The target is the bacterial flagellar protein FliJ.

Target sequence: MKPFRFTLESVHRLRQEAVDRANDILAREMLQLKREQQNVDQVEERIEQAREGFREAMSSGAQSGLIVQLRQFMVSLEQERTSRQSTLEAYQARVDSCQKALIVARRKLETMEKIKTKRLREHEAKCSSEEQKELDELMVRRSASDLRVNYA

Starting binder: SPELDALLRELKRALRGLPPDIAPSDRMAYQEIGLWAQVALANYRPFKGTDDPAVIARTRRRIERPIRRVKAGVRALRARARRRR

Predicted starting complex, target first:
């Protein structure tokens, strides 16, 4: 059986490499998203701690300077939460874009794999047809040789 | 109150963990640590002389929380300093 040679193998390899790159990029972006989610969670925890500290300082009769500082601190934390939430949304959008790019790369690879499978089936049919021809030709030659011996 | 005085000593030990040099990028974190230290002191001062066990128990919790925040802040500041090196 003759070896199968797929003439578009370089295109197939290129499309496999594109899928691998898209997977790698997606993995890196998902790590960034996870880190930023952790940052948002931490700011939310700090806000709750600041609220508790403010209530405790009020109930302990803390001086007005400290109360003003605690209120200003809570305002700055809310601003940080807003900023980090915007960053989180940007990372989510990047992940969504990477997921779409991966889907596109996989579809292109699937199309090339279907072409390769079709070409392989065509090659196998051709090889089988050629093998049958050789067998038929050998049987004709043996039959002709046997006739010479029998009539001689 | 020996229990409350022990907490004040704990706060002082935690603050000794601050590096002598504070990077400009860590100014906010340093201010936050100072803020929680002030909260701990504000909760300590009115009751430092009490011998009422119920007051001591309530005050202890109110001092312990900001001390934990000081400790967490100092740890975070050190971790950021290590990453810059």
């Amino acid at each position: 059986m003759k070896p199968f040679r797929f003439t578009l193998e370089s295109v197939h390899r290129l499309r496999q490499e594109a899928v691998d790159r898209a997977n790698d990029i997606l993995a890196r972006e998902m790590l960034q998203l996870k880190r930023e989610q952790q940052n948002v969670d931490q700011v939310e925890e700090r806000i709750e701690q600041a609220r508790e500290g403010f209530r405790e300082a009020m109930s302990s009769g803390a001086q007005s300077g400290l109360i003003v500082q605690l209120r200003q601190f809570m305002v700055s934390l809310e601003q940080e939460r807003t900023s980090r939430q915007s960053t989180l949304e940007a990372y989510q959008a990047r992940v969504d874009s990477c997921q779409k790019a991966l889907i596109v790369a996989r579809r292109k690879l699937e199309t090339m794999e279907k072409i390769k499978t079709k070409r392989l089936r065509e090659h196998e049919a051709k090889c089988s047809s050629e093998e049958q021809k050789e067998l038929d030709e050998l049987m004709v030659r043996r039959s002709a040789s046997d006739l010479r011996v029998n009539y001689a | 109150s020996p229990e409350l005085d022990a907490l004040l000593r704990e706060l002082k030990r935690a603050l000794r963990g601050l590096p002598p040099d504070i990077a400009p990028s860590d100014r906010m974190a340093y201010q936050e640590i100072g803020l929680w230290a002030q909260v701990a002191l504000a909760n300590y001062r009115p009751f430092k002389g009490t011998d009422d066990p119920a007051v001591i128990a309530r005050t202890r919790r109110r001092i312990e929380r900001p001390i934990r925040r000081v400790k967490a802040g100092v740890r975070a500041l050190r971790a950021r300093a290590r990453r810059r090196r």

All structures and outcomes here were computed, so they describe predicted interface quality and rest on no experiment.

## Candidate 1: Trp36His and Pro66Phe

Together, Trp36His and Pro66Phe were inferior by the score to the starting binder, which remained the template, meaning the best design so far. Trp36, on binder helix 2, had lain against FliJ's Gln49, Ala50 and Gly53, while Pro66 on helix 3 had no consistent partner. The variant could not be placed reliably, so the contacts did not reveal which change was responsible.

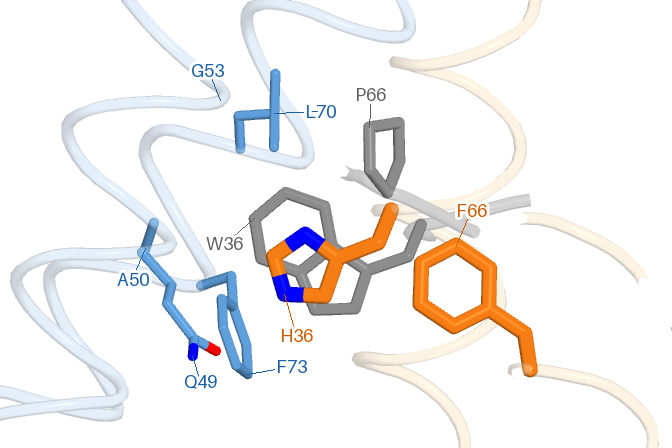
Trp36His and Pro66Phe, with old side chains in gray, new ones in orange, and target residues including Gln49, Ala50 and Gly53 in blue. These views use one predicted model apiece and draw its polar contacts as dashes; a bond that most other predictions lack is treated as absent in the text.

## Candidate 2: Leu35Arg and Arg69Met

Pairing Leu35Arg with Arg69Met was computed to be unfavorable. Leu35 had nestled against target Gln69, Leu70 and Phe73, and the binder's Arg69 had touched target Gln49 and formed a salt bridge with Glu52. No dependable complex emerged. Putting a charge on a greasy patch or removing an ion pair could each have been costly.

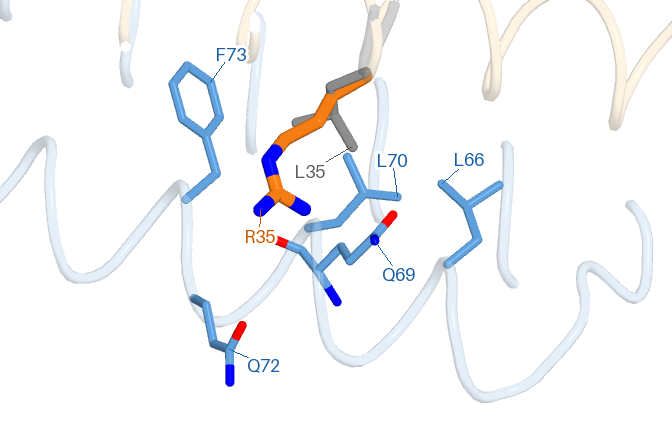
Leu35Arg overlaid on the template's pose, near target Gln69, Leu70 and Phe73.

## Candidate 3: Asn43Ile

Asn43Ile was expected to enhance affinity greatly, and it entered the template. This helix 2 position traded a hydrogen bond to target Ser60 for packing against Glu56. The binder's Arg62 now bonded to Ser60 and paired with Glu56, and its Ala42 met target Ala62, although Val39 lost touch with target Leu66. Isoleucine may have suited the carbon stretch of the glutamate while leaving the polar groups to arginine.

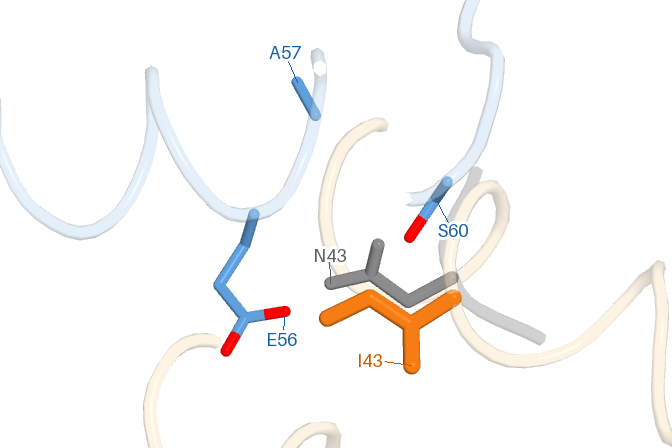
Asn43Ile beside target Glu56, Ala57 and Ser60.

## Candidate 4: Val39Lys and Arg65Lys

The candidate carrying Val39Lys and Arg65Lys was far inferior to the new template by the score. Val39 had contacted target Leu70, and Arg65 on helix 3 had formed a salt bridge with target Glu52. The new binding geometry was uncertain, but a charge facing leucine seemed more suspect than swapping one basic residue for another.

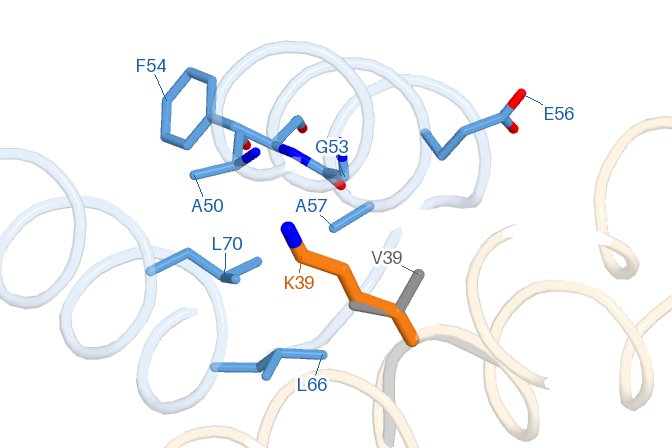
Val39Lys superimposed on the template's pose, with target Gly53, Leu66 and Leu70.

## Candidate 5: Arg62Glu and Arg65Pro

A large reduction in affinity was expected from Arg62Glu with Arg65Pro. The two arginines had paired with target Glu56 and Glu52 respectively, and Arg62 had also bonded to Ser60. Glutamate could have repelled this acidic surface, and proline could have distorted helix 3, though no trustworthy structure was available to check either idea.

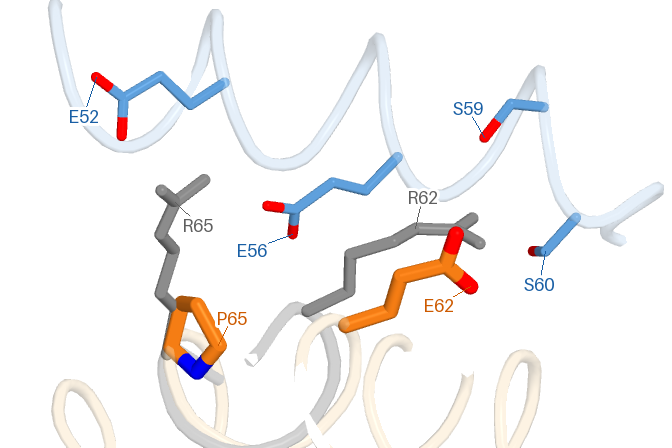
Arg62Glu and Arg65Pro with target Glu52, Glu56, Ser59 and Ser60.

## Candidate 6: Ala42Gln

Ala42Gln was computed to be strongly unfavorable. Both the old and new side chains reached from helix 2 to Ala62 in a FliJ loop, so the contacts did not explain the drop. A long polar residue may simply have been hard to accommodate there.

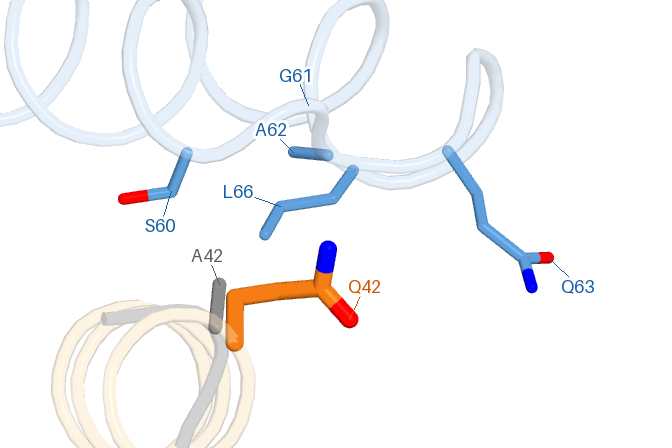
Ala42Gln near target Ser60, Ala62 and Leu66.

## Candidate 7: Ala42Asn

By the score, Ala42Asn was inferior to the template. Asparagine kept the contact with target Ala62, added Leu66 and hydrogen-bonded to Ser60, but the binder's Arg62 lost its own bond to that serine. The extra contacts apparently did not repay the cost of fitting an amide where a methyl group had been.

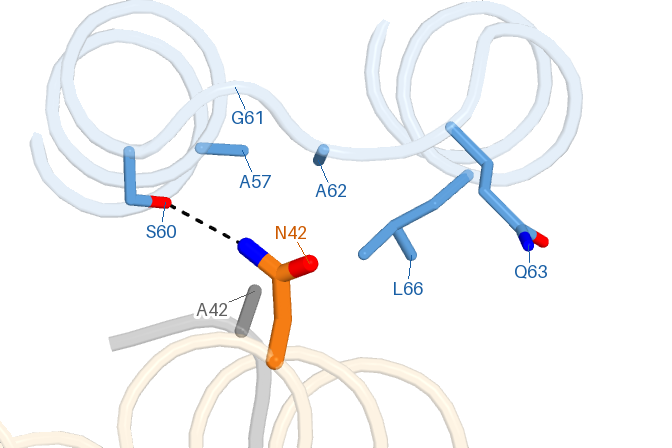
Ala42Asn among target Ala57, Ser60, Ala62 and Leu66.

## Candidate 8: Val39Ala

Val39Ala was expected to reduce affinity sharply. Valine had rested on target Leu70, and with alanine the binder found no well-defined placement. Since only two methyl groups were removed, the position probably needed enough nonpolar bulk to reach FliJ.

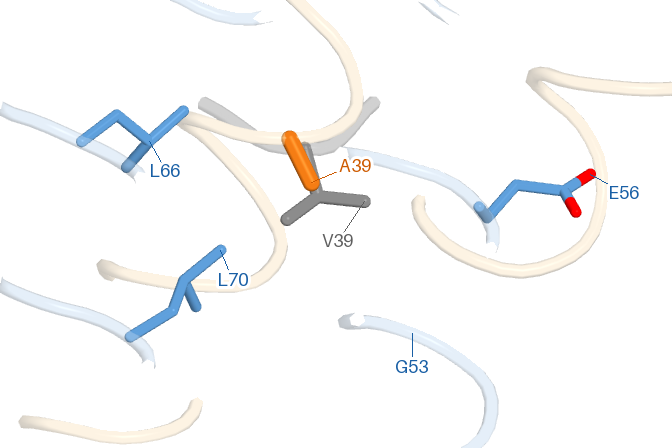
Val39Ala with target Gly53, Glu56, Leu66 and Leu70.

## Candidate 9: Glu32Tyr and Ala42Leu

Combining Glu32Tyr and Ala42Leu gave a design that was much inferior by the score. Glu32 on helix 2 had formed a salt bridge with target Arg46 and touched Phe73, while Ala42 had met target Ala62. The variant's placement was unresolved. The lost charge, crowding at the loop, or both could have been responsible.

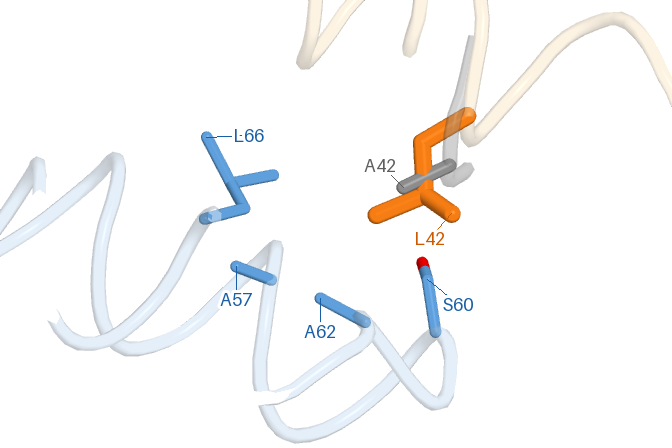
Ala42Leu next to target Ala57, Ser60, Ala62 and Leu66.

## Candidate 10: Val39Leu and Ile43Met

Val39Leu with Ile43Met was computed to be roughly neutral, and the template stayed as it was. Leu39 contacted target Gly53, Glu56 and Ala57 in place of Leu70, and Met43 sat against Glu56 as isoleucine had. The binder's Arg62 lost its packing against Glu56 and its bond to Ser60. The larger nonpolar pair seemed tolerable, perhaps because gains offset losses.

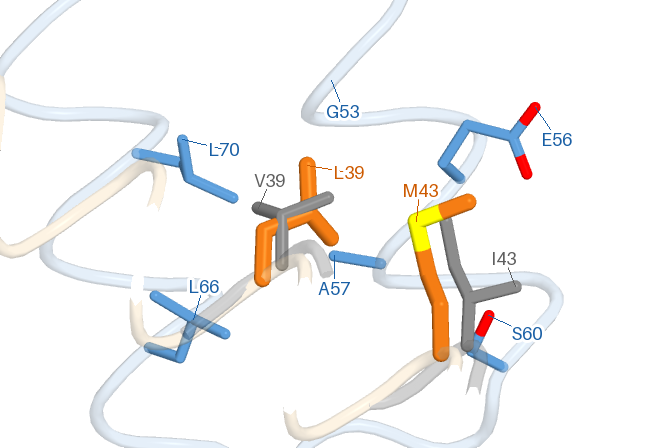
Val39Leu and Ile43Met with target Gly53, Glu56, Ala57 and Leu70.

## Candidate 11: Arg65Lys

On its own, Arg65Lys left predicted affinity about the same and was not adopted. Lysine preserved both the packing and the salt bridge with target Glu52, though the binder's Ala42 parted from target Ala62. This pointed to Val39Lys as the likely source of the damage in candidate 4.

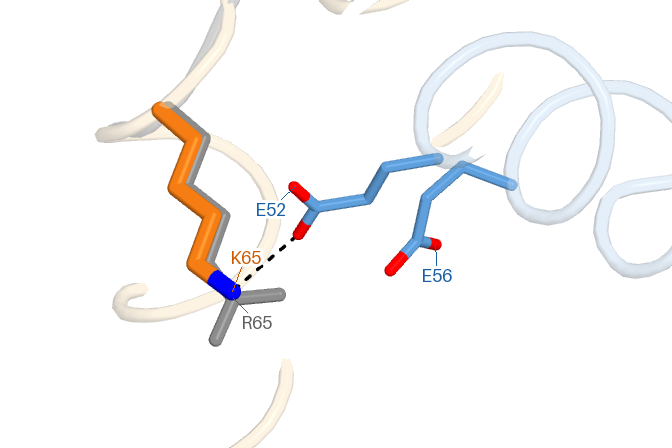
Arg65Lys beside target Glu52 and Glu56.

## Candidate 12: Gln38Thr and Arg69Asn

The changes Gln38Thr and Arg69Asn were computed to be highly unfavorable together. Gln38 on helix 2 had leaned on target Leu66, and Arg69 had engaged target Gln49 and Glu52. The shorter replacements may have fallen short of these partners, but the modelled complex was too uncertain to tell. Both candidates lacking Arg69 fared poorly, although neither tested its loss alone.

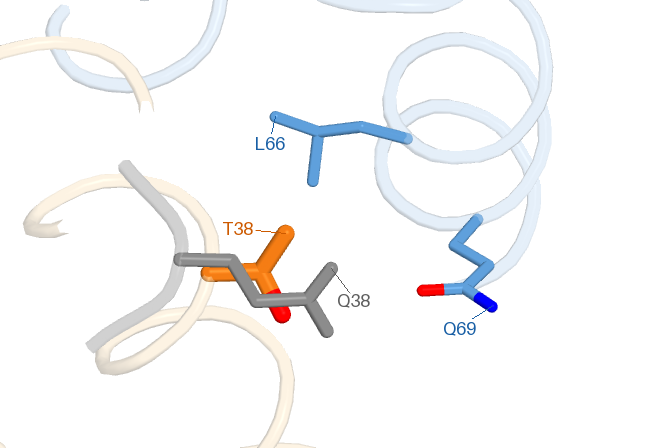
Gln38Thr near target Leu66 and Gln69.

## Candidate 13: Leu35Glu

With Leu35Glu, a steep reduction in affinity was expected. Leucine had covered target Gln69, Leu70 and Phe73, whereas the glutamate variant had no convincing bound arrangement. Taken with the arginine in candidate 2, this suggested that the largely hydrophobic patch suited neither charge.

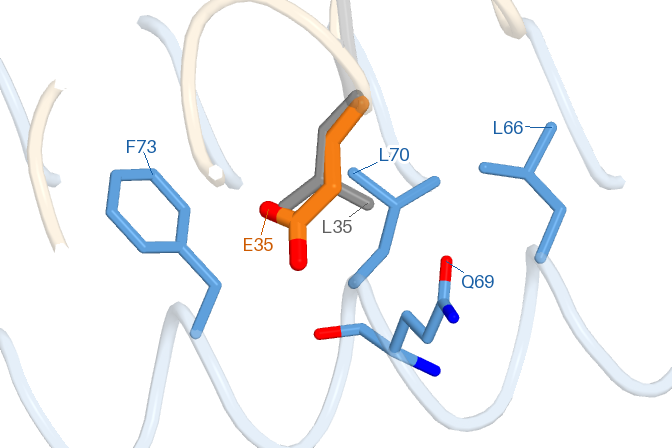
Leu35Glu laid over the template's pose, with target Leu66, Gln69, Leu70 and Phe73.

## Candidate 14: Trp36His and Pro66Phe

Applied to the template containing Ile43, Trp36His and Pro66Phe were superior by the score, and both were carried forward. His36 only grazed target Gln49, giving up tryptophan's broader coverage, while Phe66 settled against Gly53 and Glu56, where proline had made no lasting contact. The binder's Gln31, Glu32 and Val39 gained packing against target Phe73, Arg46 and Gly53 respectively. Meanwhile, Ala42 left target Ala62 and Arg65 left target Glu52.

Glycine leaves a flat spot on a helix that suits an aromatic ring, and Phe66 may have taken over that spot from Trp36, though neither change was isolated. The same pair had been unfavorable in candidate 1, so its effect depended on Asn43Ile, the only difference between the two templates.

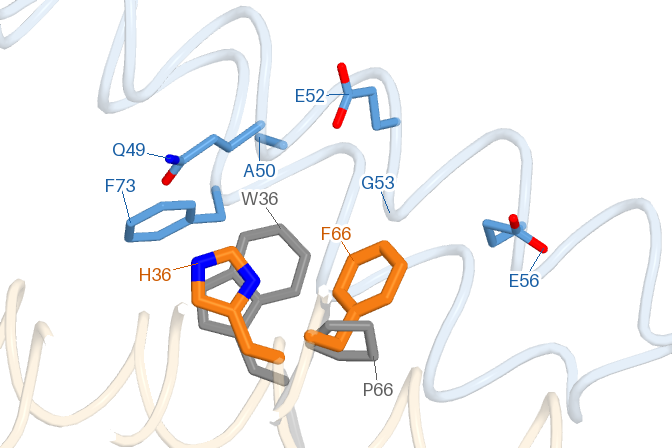
Trp36His and Pro66Phe with target Gln49, Glu52, Gly53 and Glu56.

## Candidate 15: Glu32Val

Glu32Val was computed to be very unfavorable against the updated template. Glutamate had lain against target Arg46 and Phe73 and paired with the arginine's charge, and the valine variant could not be positioned with confidence. A short, uncharged side chain cannot make that salt bridge, whose loss may also have hurt candidate 9.

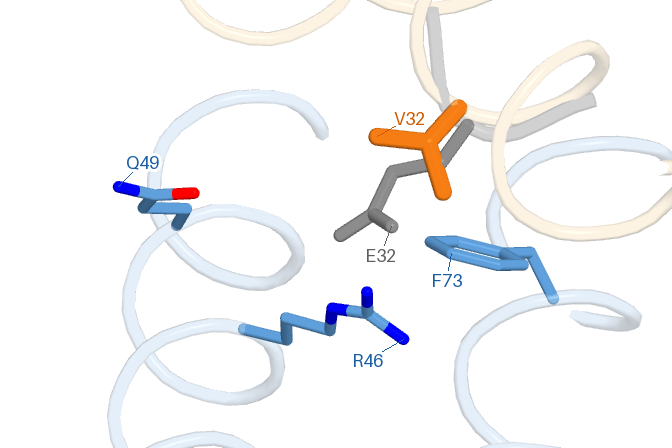
Glu32Val near target Arg46, Gln49 and Phe73.

## Candidate 16: Arg65Asn

Arg65Asn was about level with the template by the score and was not kept. Arg65, by now paired with target Glu56, gave way to an asparagine that merely brushed Glu52. The binder's Arg69 gained a hydrogen bond to the backbone of target Gln49, which may have compensated.

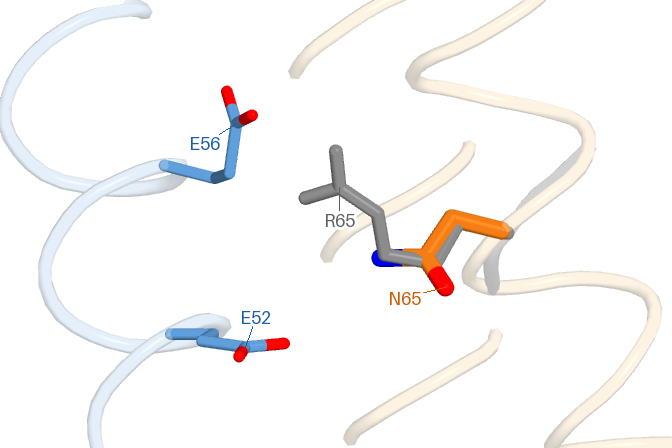
Arg65Asn with target Glu52 and Glu56.

## The final design and what FliJ wants

The best design was candidate 14, which carried Trp36His, Asn43Ile and Pro66Phe. It was far superior to the start by the score, and its interface was predicted with confidence.

Final sequence: SPELDALLRELKRALRGLPPDIAPSDRMAYQEIGLHAQVALAIYRPFKGTDDPAVIARTRRRIERFIRRVKAGVRALRARARRRR

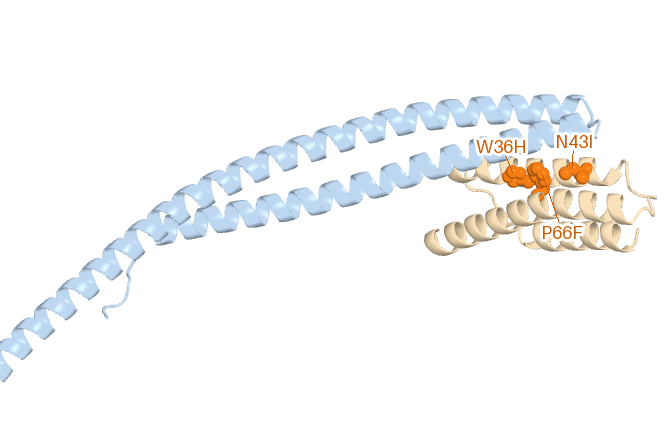
The final complex, with FliJ in pale blue, the binder in pale orange, and the side chains that differ from the start as orange spheres.

The predictions favored a largely nonpolar face on binder helix 2. Leu35 covered target Leu70 and Phe73, Val39 met Gly53 and Leu70, and Ile43 lay against Glu56, with Phe66 joining from helix 3 over Gly53 and Glu56. The binder's Met28, Gln31 and Gln38 extended this surface but were never changed individually. Phe66 and His36 helped as a pair only once Ile43 was present.

Around that face, the predictions favored complementary charges: an acid at binder position 32 for target Arg46, and arginines at 62 and 69 for target Glu56 and Glu52, although those arginines were replaced only in double changes. Position 65 was more forgiving, accepting lysine or asparagine. The computed outcomes argued against charge at 35 or 39, shrinking 39 to alanine, removing the acid at 32, and enlarging Ala42.